Substitutions in a minibinder against a BrnT family toxin

The target is a BrnT family toxin from Pseudomonadota.

Target sequence: MELEYDHDKDVRNLAKHGVSLAEASRLESDTLLAWEDRRKHYGEPRMAGLALMNDRLYSVVHVERGARRRIISLRKANRREVNRYASEN

Starting binder sequence: GVGEKLDQIRQARDLFEALEVFETFSPADQRKVVEEMEANQGDPDLARHYRLIKIIYDQLASD

Predicted structure:
Amino acid sequence: MELEYDHDKDVRNLAKHGVSLAEASRLESDTLLAWEDRRKHYGEPRMAGLALMNDRLYSVVHVERGARRRIISLRKANRREVNRYASEN
Amino acid sequence: GVGEKLDQIRQARDLFEALEVFETFSPADQRKVVEEMEANQGDPDLARHYRLIKIIYDQLASD
């Protein structure tokens, strides 16, 4: 799986969350819990997910493009998301 | 007891099943289970689930 991201979005993500989208390569894929982001939208399906990185749970939004994954956002998971992760499989 | 709960963790087929089982325990038992898993890192059936369980437990306890 190859990761990609928009550099303008990376700048904004780093400014807002303190995390570069490039760090998504460190997400532990075997811990990823993902679902389709069903908010209305056209085009490519967006996936939301939770996975471990840097000894914490992180929230990632991405789009699958064949063998490539485009990272849209990355941030530390909030308490509601940690609870969801703990109670859903 | 705690021993039975540790056995349930040992028998989990993957990280998500182990976490799901852990979530069914009372808060007091969760604390004891985490302590016992931490003390027993030589047991590979517990050790392989410890990191995820510990991280999630600690994040929920930090409120």
């Amino acid at each position: 799986m190859e990761l990609e991201y928009d550099h303008d979005k990376d700048v904004r993500n780093l400014a807002k969350h303190g995390v570069s989208l490039a760090e998504a390569s460190r997400l532990e894929s075997d811990t990823l819990l993902a679902w389709e982001d069903r908010r209305k939208h056209y085009g490519e399906p967006r996936m939301a997910g939770l996975a471990l990185m840097n000894d914490r749970l992180y929230s990632v939004v991405h789009v699958e493009r064949g063998a490539r994954r485009r990272i849209i956002s990355l941030r530390k998971a909030n308490r509601r998301e940690v609870n969801r992760y703990a109670s859903e499989n | 007891g705690v021993g039975e709960k540790l056995d349930q963790i040992r028998q989990a087929r993957d990280l998500f099943e182990a976490l799901e089982v852990f979530e069914t325990f009372s808060p007091a038992d969760q604390r004891k289970v985490v302590e016992e898993m931490e003390a027993n890192q030589g047991d590979p059936d517990l050790a392989r689930h410890y990191r995820l369980i510990k991280i999630i437990y600690d994040q929920l306890a930090s409120d």

Nothing here comes from an assay: all structures and all effects on binding are a model's predictions.

1. R51G is predicted to impair binding relative to the starting design, which remains the reference, meaning the best design so far. In helix 4 of the binder, R51 forms salt bridges with the target's E28 and D55. Glycine has no side chain to pair with these acids and also tends to loosen a helix, so either effect could contribute. The variant cannot be placed on the target with confidence, leaving its contacts unknown.

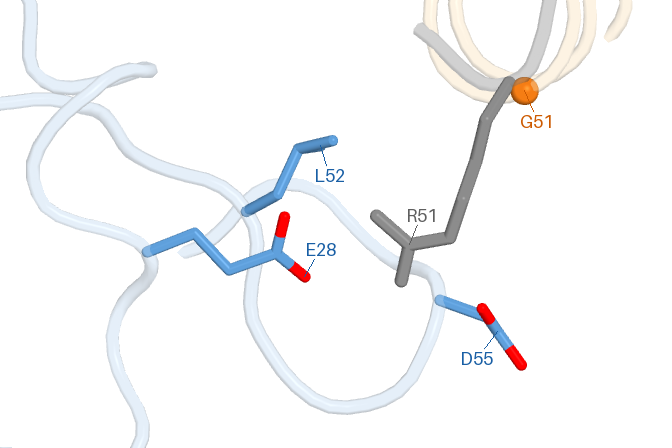
R51G laid onto the earlier design's pose near target E28, L52 and D55, with the old side chain in gray, the new residue in orange and the target's residues in blue. In every panel, a dashed line is a polar contact in that particular model; the discussion ignores those that don't recur across predictions.

2. L52K underperforms the reference in silico and is dropped. The binder's L52, also in helix 4, rests against the target's own L52 and Y85. No reliable pose emerges with lysine, so the explanation rests on the old contacts: a charged amine is probably a poor match for a patch made of a leucine and an aromatic ring.

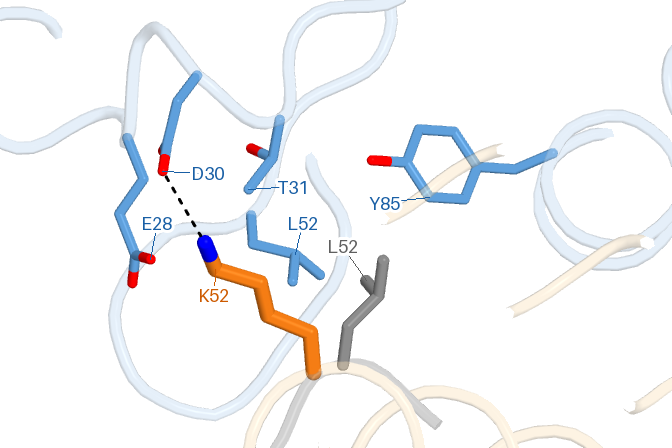
The binder's L52K substitution, shown with target E28, D30, T31, L52 and Y85.

3. With R51A, predicted affinity falls, and the reference keeps its arginine. Alanine cannot form the salt bridges to target E28 and D55, and the binder's placement is again uncertain. Because alanine is comfortable in a helix, backbone flexibility alone is unlikely to explain the trouble at this position. The missing arginine side chain is what the glycine and alanine variants share.

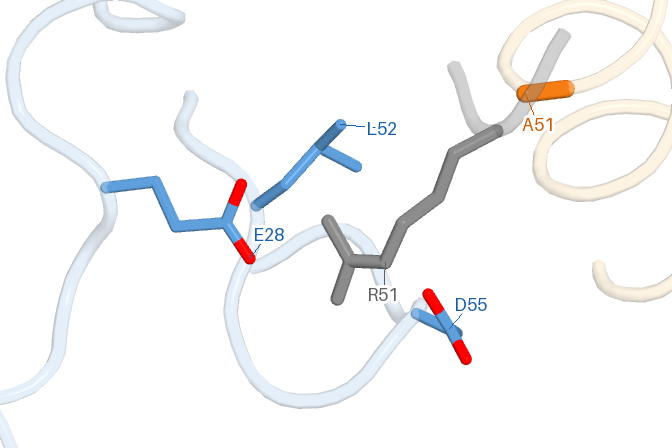
R51A on the binder, beside target E28, L52 and D55.

4. I55V comes out about level with the reference by the score and is not carried forward. The binder's I55, in helix 4, lies against target L52, D55 and R56, and valine touches the same residues. Both side chains are nonpolar and branched at the beta carbon, so the extra carbon of isoleucine appears to add little here.

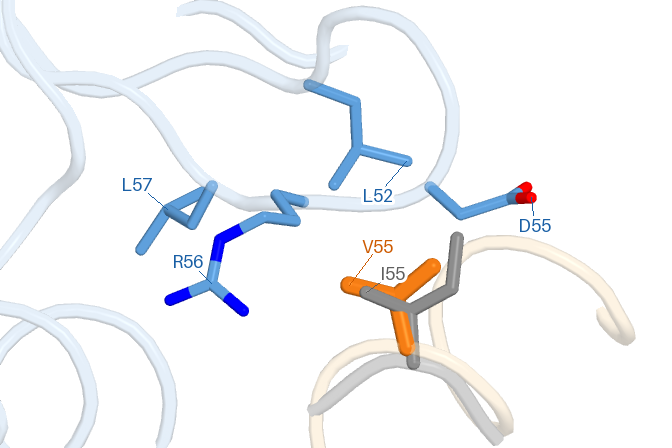
I55V on the binder, with target L52, D55, R56 and L57.

5. R51K is inferior by the score, so arginine stays. Lysine preserves the positive charge facing target E28 and D55, yet the model finds no dependable arrangement for the complex. Charge alone therefore seems insufficient. Arginine reaches slightly farther and spreads its hydrogen bond donors across a flat guanidinium group, which may let it engage both acids in a way that lysine's single amine cannot.

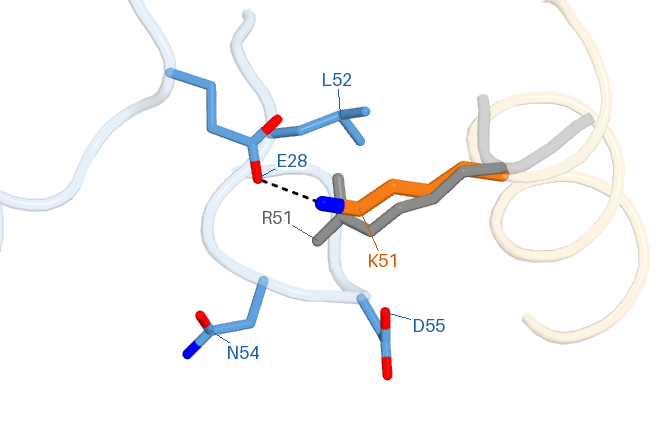
R51K on the binder, near target E28, L52, N54 and D55.

6. Predicted affinity rises sharply with E23M, and this variant becomes the reference. Position 23 lies in the binder's helix 2 and touches target A86 both before and after the substitution, so the likely difference is the chemistry of that contact. An alanine methyl group offers nothing to compensate a carboxylate for losing its surrounding water. Methionine has a similar reach to glutamate and can cover the same spot with a flexible, nonpolar chain.

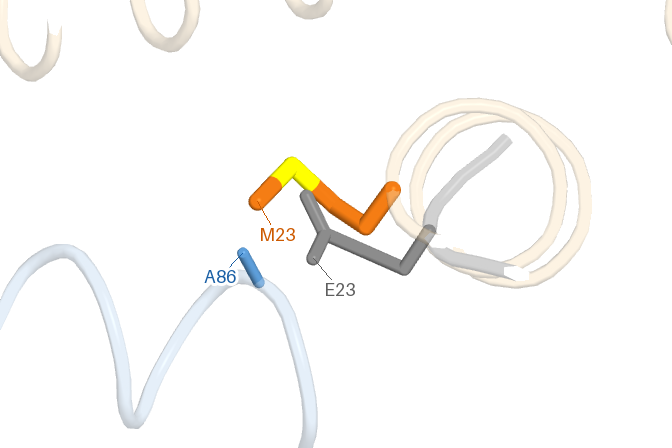
E23M on the binder, next to target A86.

7. I55N, made on the reference that now carries M23, is predicted to impair binding and is set aside. Where isoleucine touches target L52, D55 and R56, asparagine keeps only R56, and the binder shifts. Its R51 loses the salt bridge to target E28, while its L52 and I56 both leave target Y85. New contacts, from binder E20, M23 and R51 to target A86, V82 and D55 respectively, apparently do not compensate. Since the similarly sized valine is tolerated, polarity is a likelier problem than size.

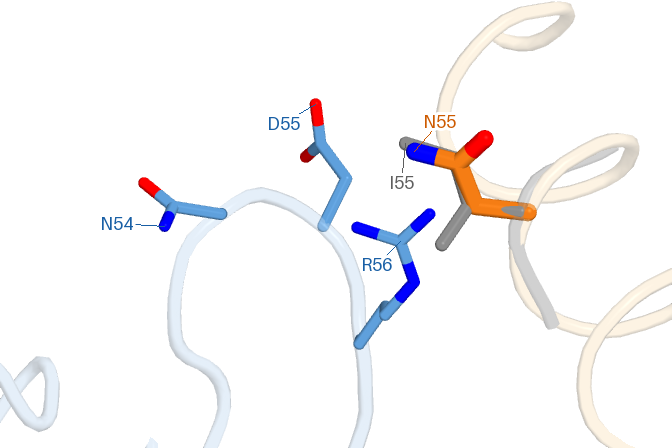
I55N with the old binder laid onto the new pose, showing target N54, D55 and R56.

8. L19F underperforms in silico, and leucine is retained. From helix 2, the binder's L19 sits against target Y85 and A86, and phenylalanine meets the same pair, so the contacts do not explain the loss. One possibility is that a broad, rigid ring fits this space less comfortably than leucine, even with a tyrosine nearby.

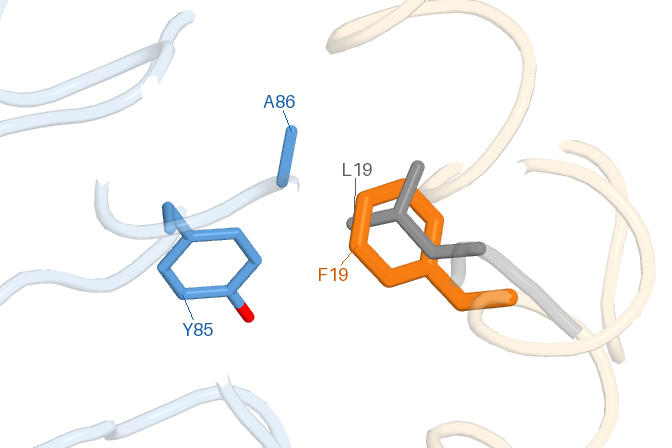
L19F on the binder, alongside target Y85 and A86.

9. D63F is predicted to improve binding and joins M23 in the reference. The binder's last residue sits in a loop after helix 4, where aspartate leans on target R79 and forms a salt bridge with it. Phenylalanine gives up the charge pair but stays against R79 and also reaches target N78 and V82. The broader contact plausibly outweighs the salt bridge, since ion pairs at a mobile, wet chain end are often worth little.

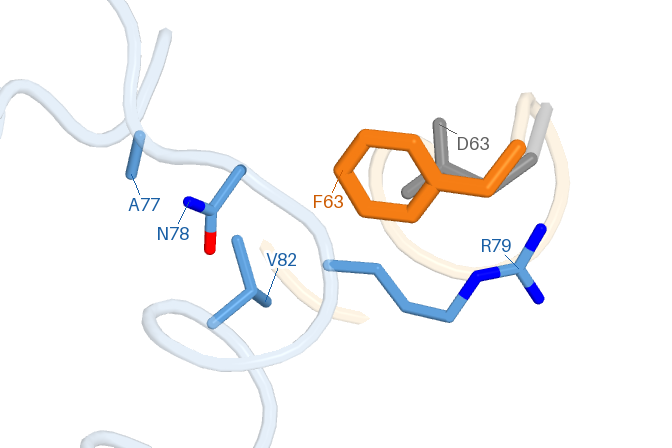
D63F on the binder, with target A77, N78, R79 and V82.

10. After F63E, predicted affinity falls, so F63 remains. Glutamate forms a salt bridge with target R56, and there is a backbone hydrogen bond with target R79. Elsewhere, binder F16 picks up target L33. What disappears is the ring's packing across target N78, R79 and V82. With both acidic residues ranking below phenylalanine, this site appears to reward surface coverage more than charge pairing, despite its arginines.

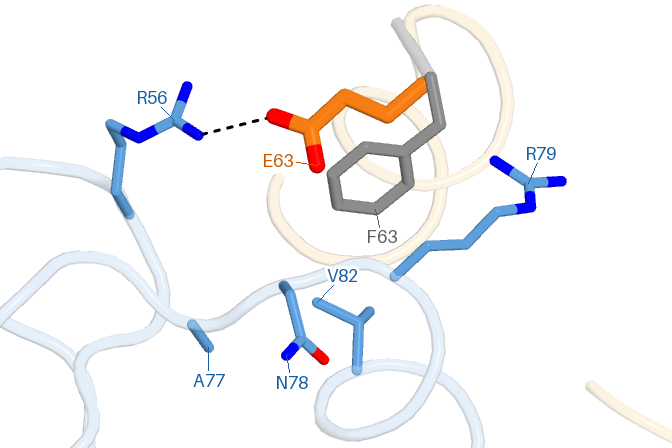
F63E on the binder, among target R56, A77, N78, R79 and V82.

11. I56Y is far inferior to the reference by the score and is discarded. The binder's I56 projects from helix 4 into a hydrophobic cluster of target L57, V82 and Y85. The tyrosine variant yields no trustworthy pose, so its contacts cannot be read. A reasonable inference is that the larger ring and its hydroxyl do not fit where isoleucine does, which would keep the helix from seating.

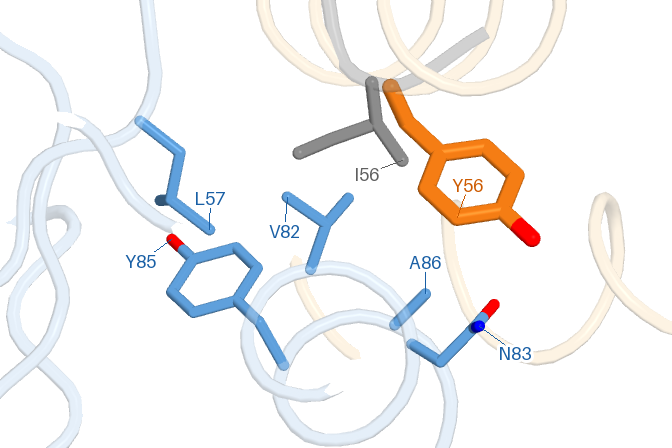
I56Y laid onto the earlier design's pose, with target L57, V82, N83, Y85 and A86.

12. L19V is predicted to impair binding, leaving the reference unchanged. The shorter valine still touches target A86 but no longer reaches Y85, and binder I56 loses its contact with target L57. Valine is also less favorable in a helix than leucine. Taken with step 8, this suggests a narrow preference for size and shape at position 19, where both a larger and a smaller nonpolar residue fare worse.

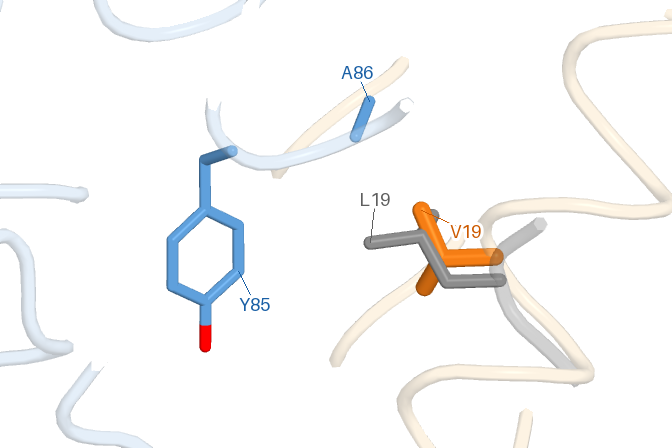
L19V on the binder, near target Y85 and A86.

13. Q59Y underperforms the reference in silico and is not kept. In the reference, Q59 of the binder's helix 4 lies against target R56, L57 and V82 and hydrogen bonds to the backbone of L57. Tyrosine keeps R56 and V82 but loses L57, hydrogen bond included. The binder's I55, I56 and F63 also part from target R56, L57 and N78 respectively. The ring probably cannot present a polar group where the glutamine amide does, and its bulk may disturb the neighbors.

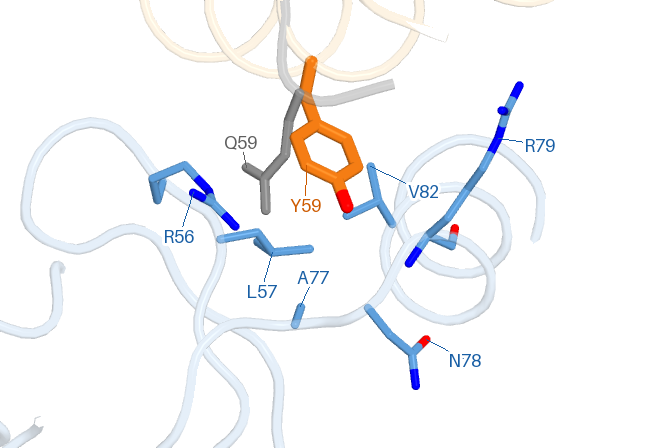
Q59Y on the binder, with target R56, L57, A77, N78, R79 and V82.

14. Predicted affinity also falls with Q59V, so glutamine stays. Valine touches only target V82, and its side chain cannot hydrogen bond to the target's L57 backbone. Binder I55, I56 and F63 lose the same contacts as in step 13, while binder F16 gains target L33. Because a small residue and a large one cause such similar losses, the missing amide is a better common explanation than crowding. It may hold this end of helix 4 in register.

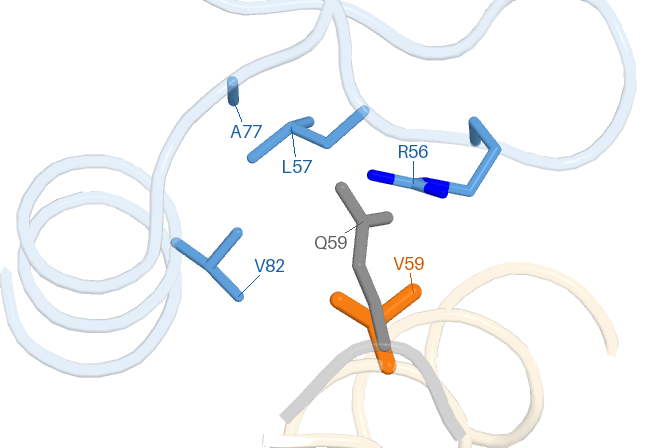
Q59V on the binder, beside target R56, L57, A77 and V82.

15. F16M is inferior by the score, and the reference keeps F16. This residue in the binder's helix 2 spans target T31, Y85 and N89, and in the reference it also has a backbone hydrogen bond with N89. Methionine holds on to Y85 and finds target E88, but gives up T31 and N89. A flat, rigid ring seems better able to bridge these separate stretches of the target than a slender, flexible chain.

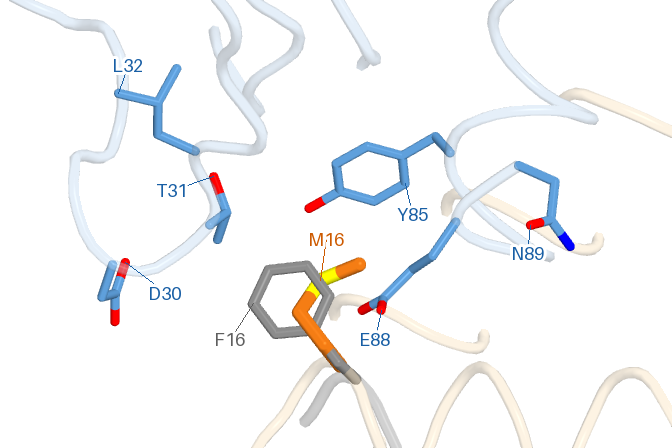
F16M on the binder, with target D30, T31, L32, Y85, E88 and N89.

16. M23V underperforms in silico, so methionine is carried on. Either residue at binder position 23 touches target A86, and the contacts alone do not separate them. The result does refine step 6, in that being nonpolar is apparently not the whole requirement. Methionine may cover A86 more fully thanks to its length, and it generally suits a helix better than the beta-branched valine.

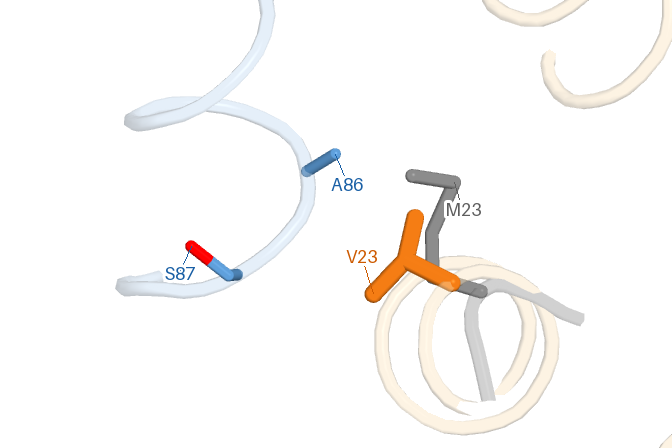
M23V on the binder, next to target A86 and S87.

17. E20R outperforms the reference in silico and is adopted alongside M23 and F63. In the binder's helix 2, E20 hydrogen bonds to target N89. Arginine does so too, while also bonding to the backbone of N89 and lying against the residue. Its long chain and donor-rich tip are well suited to reaching oxygen atoms there. N89 ends the target chain as shown, so attraction to a terminal carboxylate may contribute, though that would not carry over if the real chain continues.

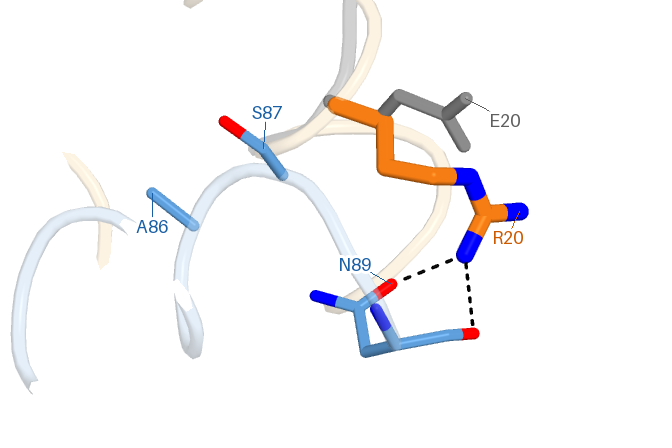
E20R on the binder, near target A86, S87 and N89.

18. L15T leaves predicted affinity essentially unchanged, and the reference stands. The binder's L15, in helix 2, only grazes target D30, and threonine makes no consistent contact with the target. Nearby, binder R20 trades its packing against target N89 for S87, and binder L52 loses target Y85, with little net effect. Position 15 appears peripheral enough to accept a smaller, polar residue.

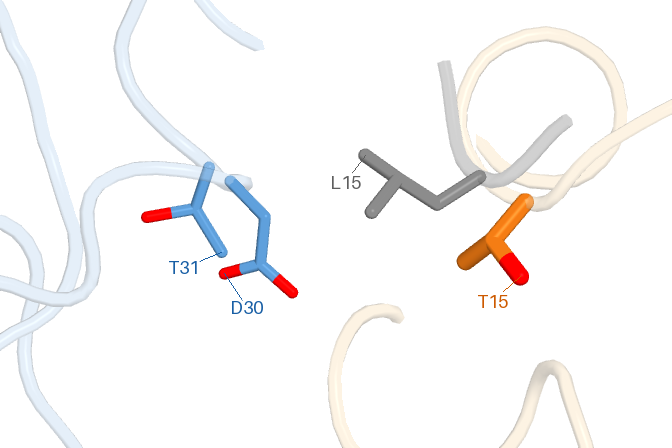
L15T on the binder, with target D30 and T31.

The best design overall is E20R+E23M+D63F, the reference from step 17. It is far superior to the starting design by the score, and its interface is predicted with confidence.

Final binder sequence: GVGEKLDQIRQARDLFEALRVFMTFSPADQRKVVEEMEANQGDPDLARHYRLIKIIYDQLASF

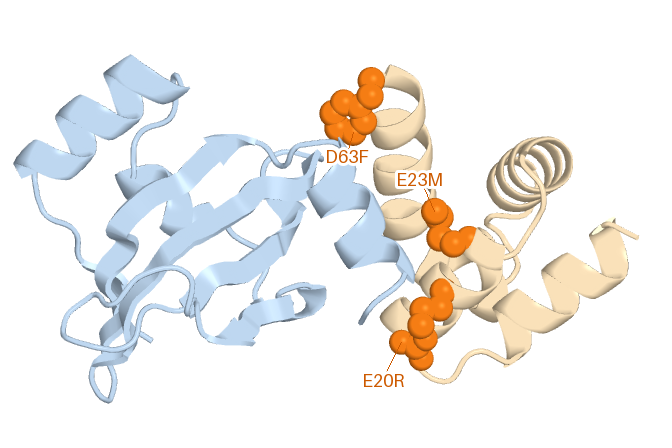
The whole final complex, with the target in pale blue, the binder in pale orange and the side chains changed by E20R+E23M+D63F as orange spheres.

Against this target, the predictions favor a binder that lays closely fitted nonpolar side chains over target L52, L57, V82, Y85 and A86. Helix 4 of the binder supplies L52, I55 and I56, with valine about as good at 55, and also L60, which touches target V82 but is never varied. Helix 2 does best with an aromatic ring at 16, leucine at 19 and the long, uncharged methionine at 23. At the binder's end, phenylalanine at 63 is preferred for covering target N78, R79 and V82.

Around that core, the predictions favor specific polar groups: binder R51 for the target's acidic E28 and D55, binder Q59 for the backbone of target L57, and binder R20 for target N89. They disfavor lysine at 52, asparagine at 55, acids at 23 or 63, bulky rings at 19 and especially 56, the shorter valine at 19 or 23, and methionine at 16. Every replacement tried for R51 or Q59 lowers predicted affinity, even lysine for arginine, so the reach and hydrogen bonding geometry of these side chains appear worth preserving.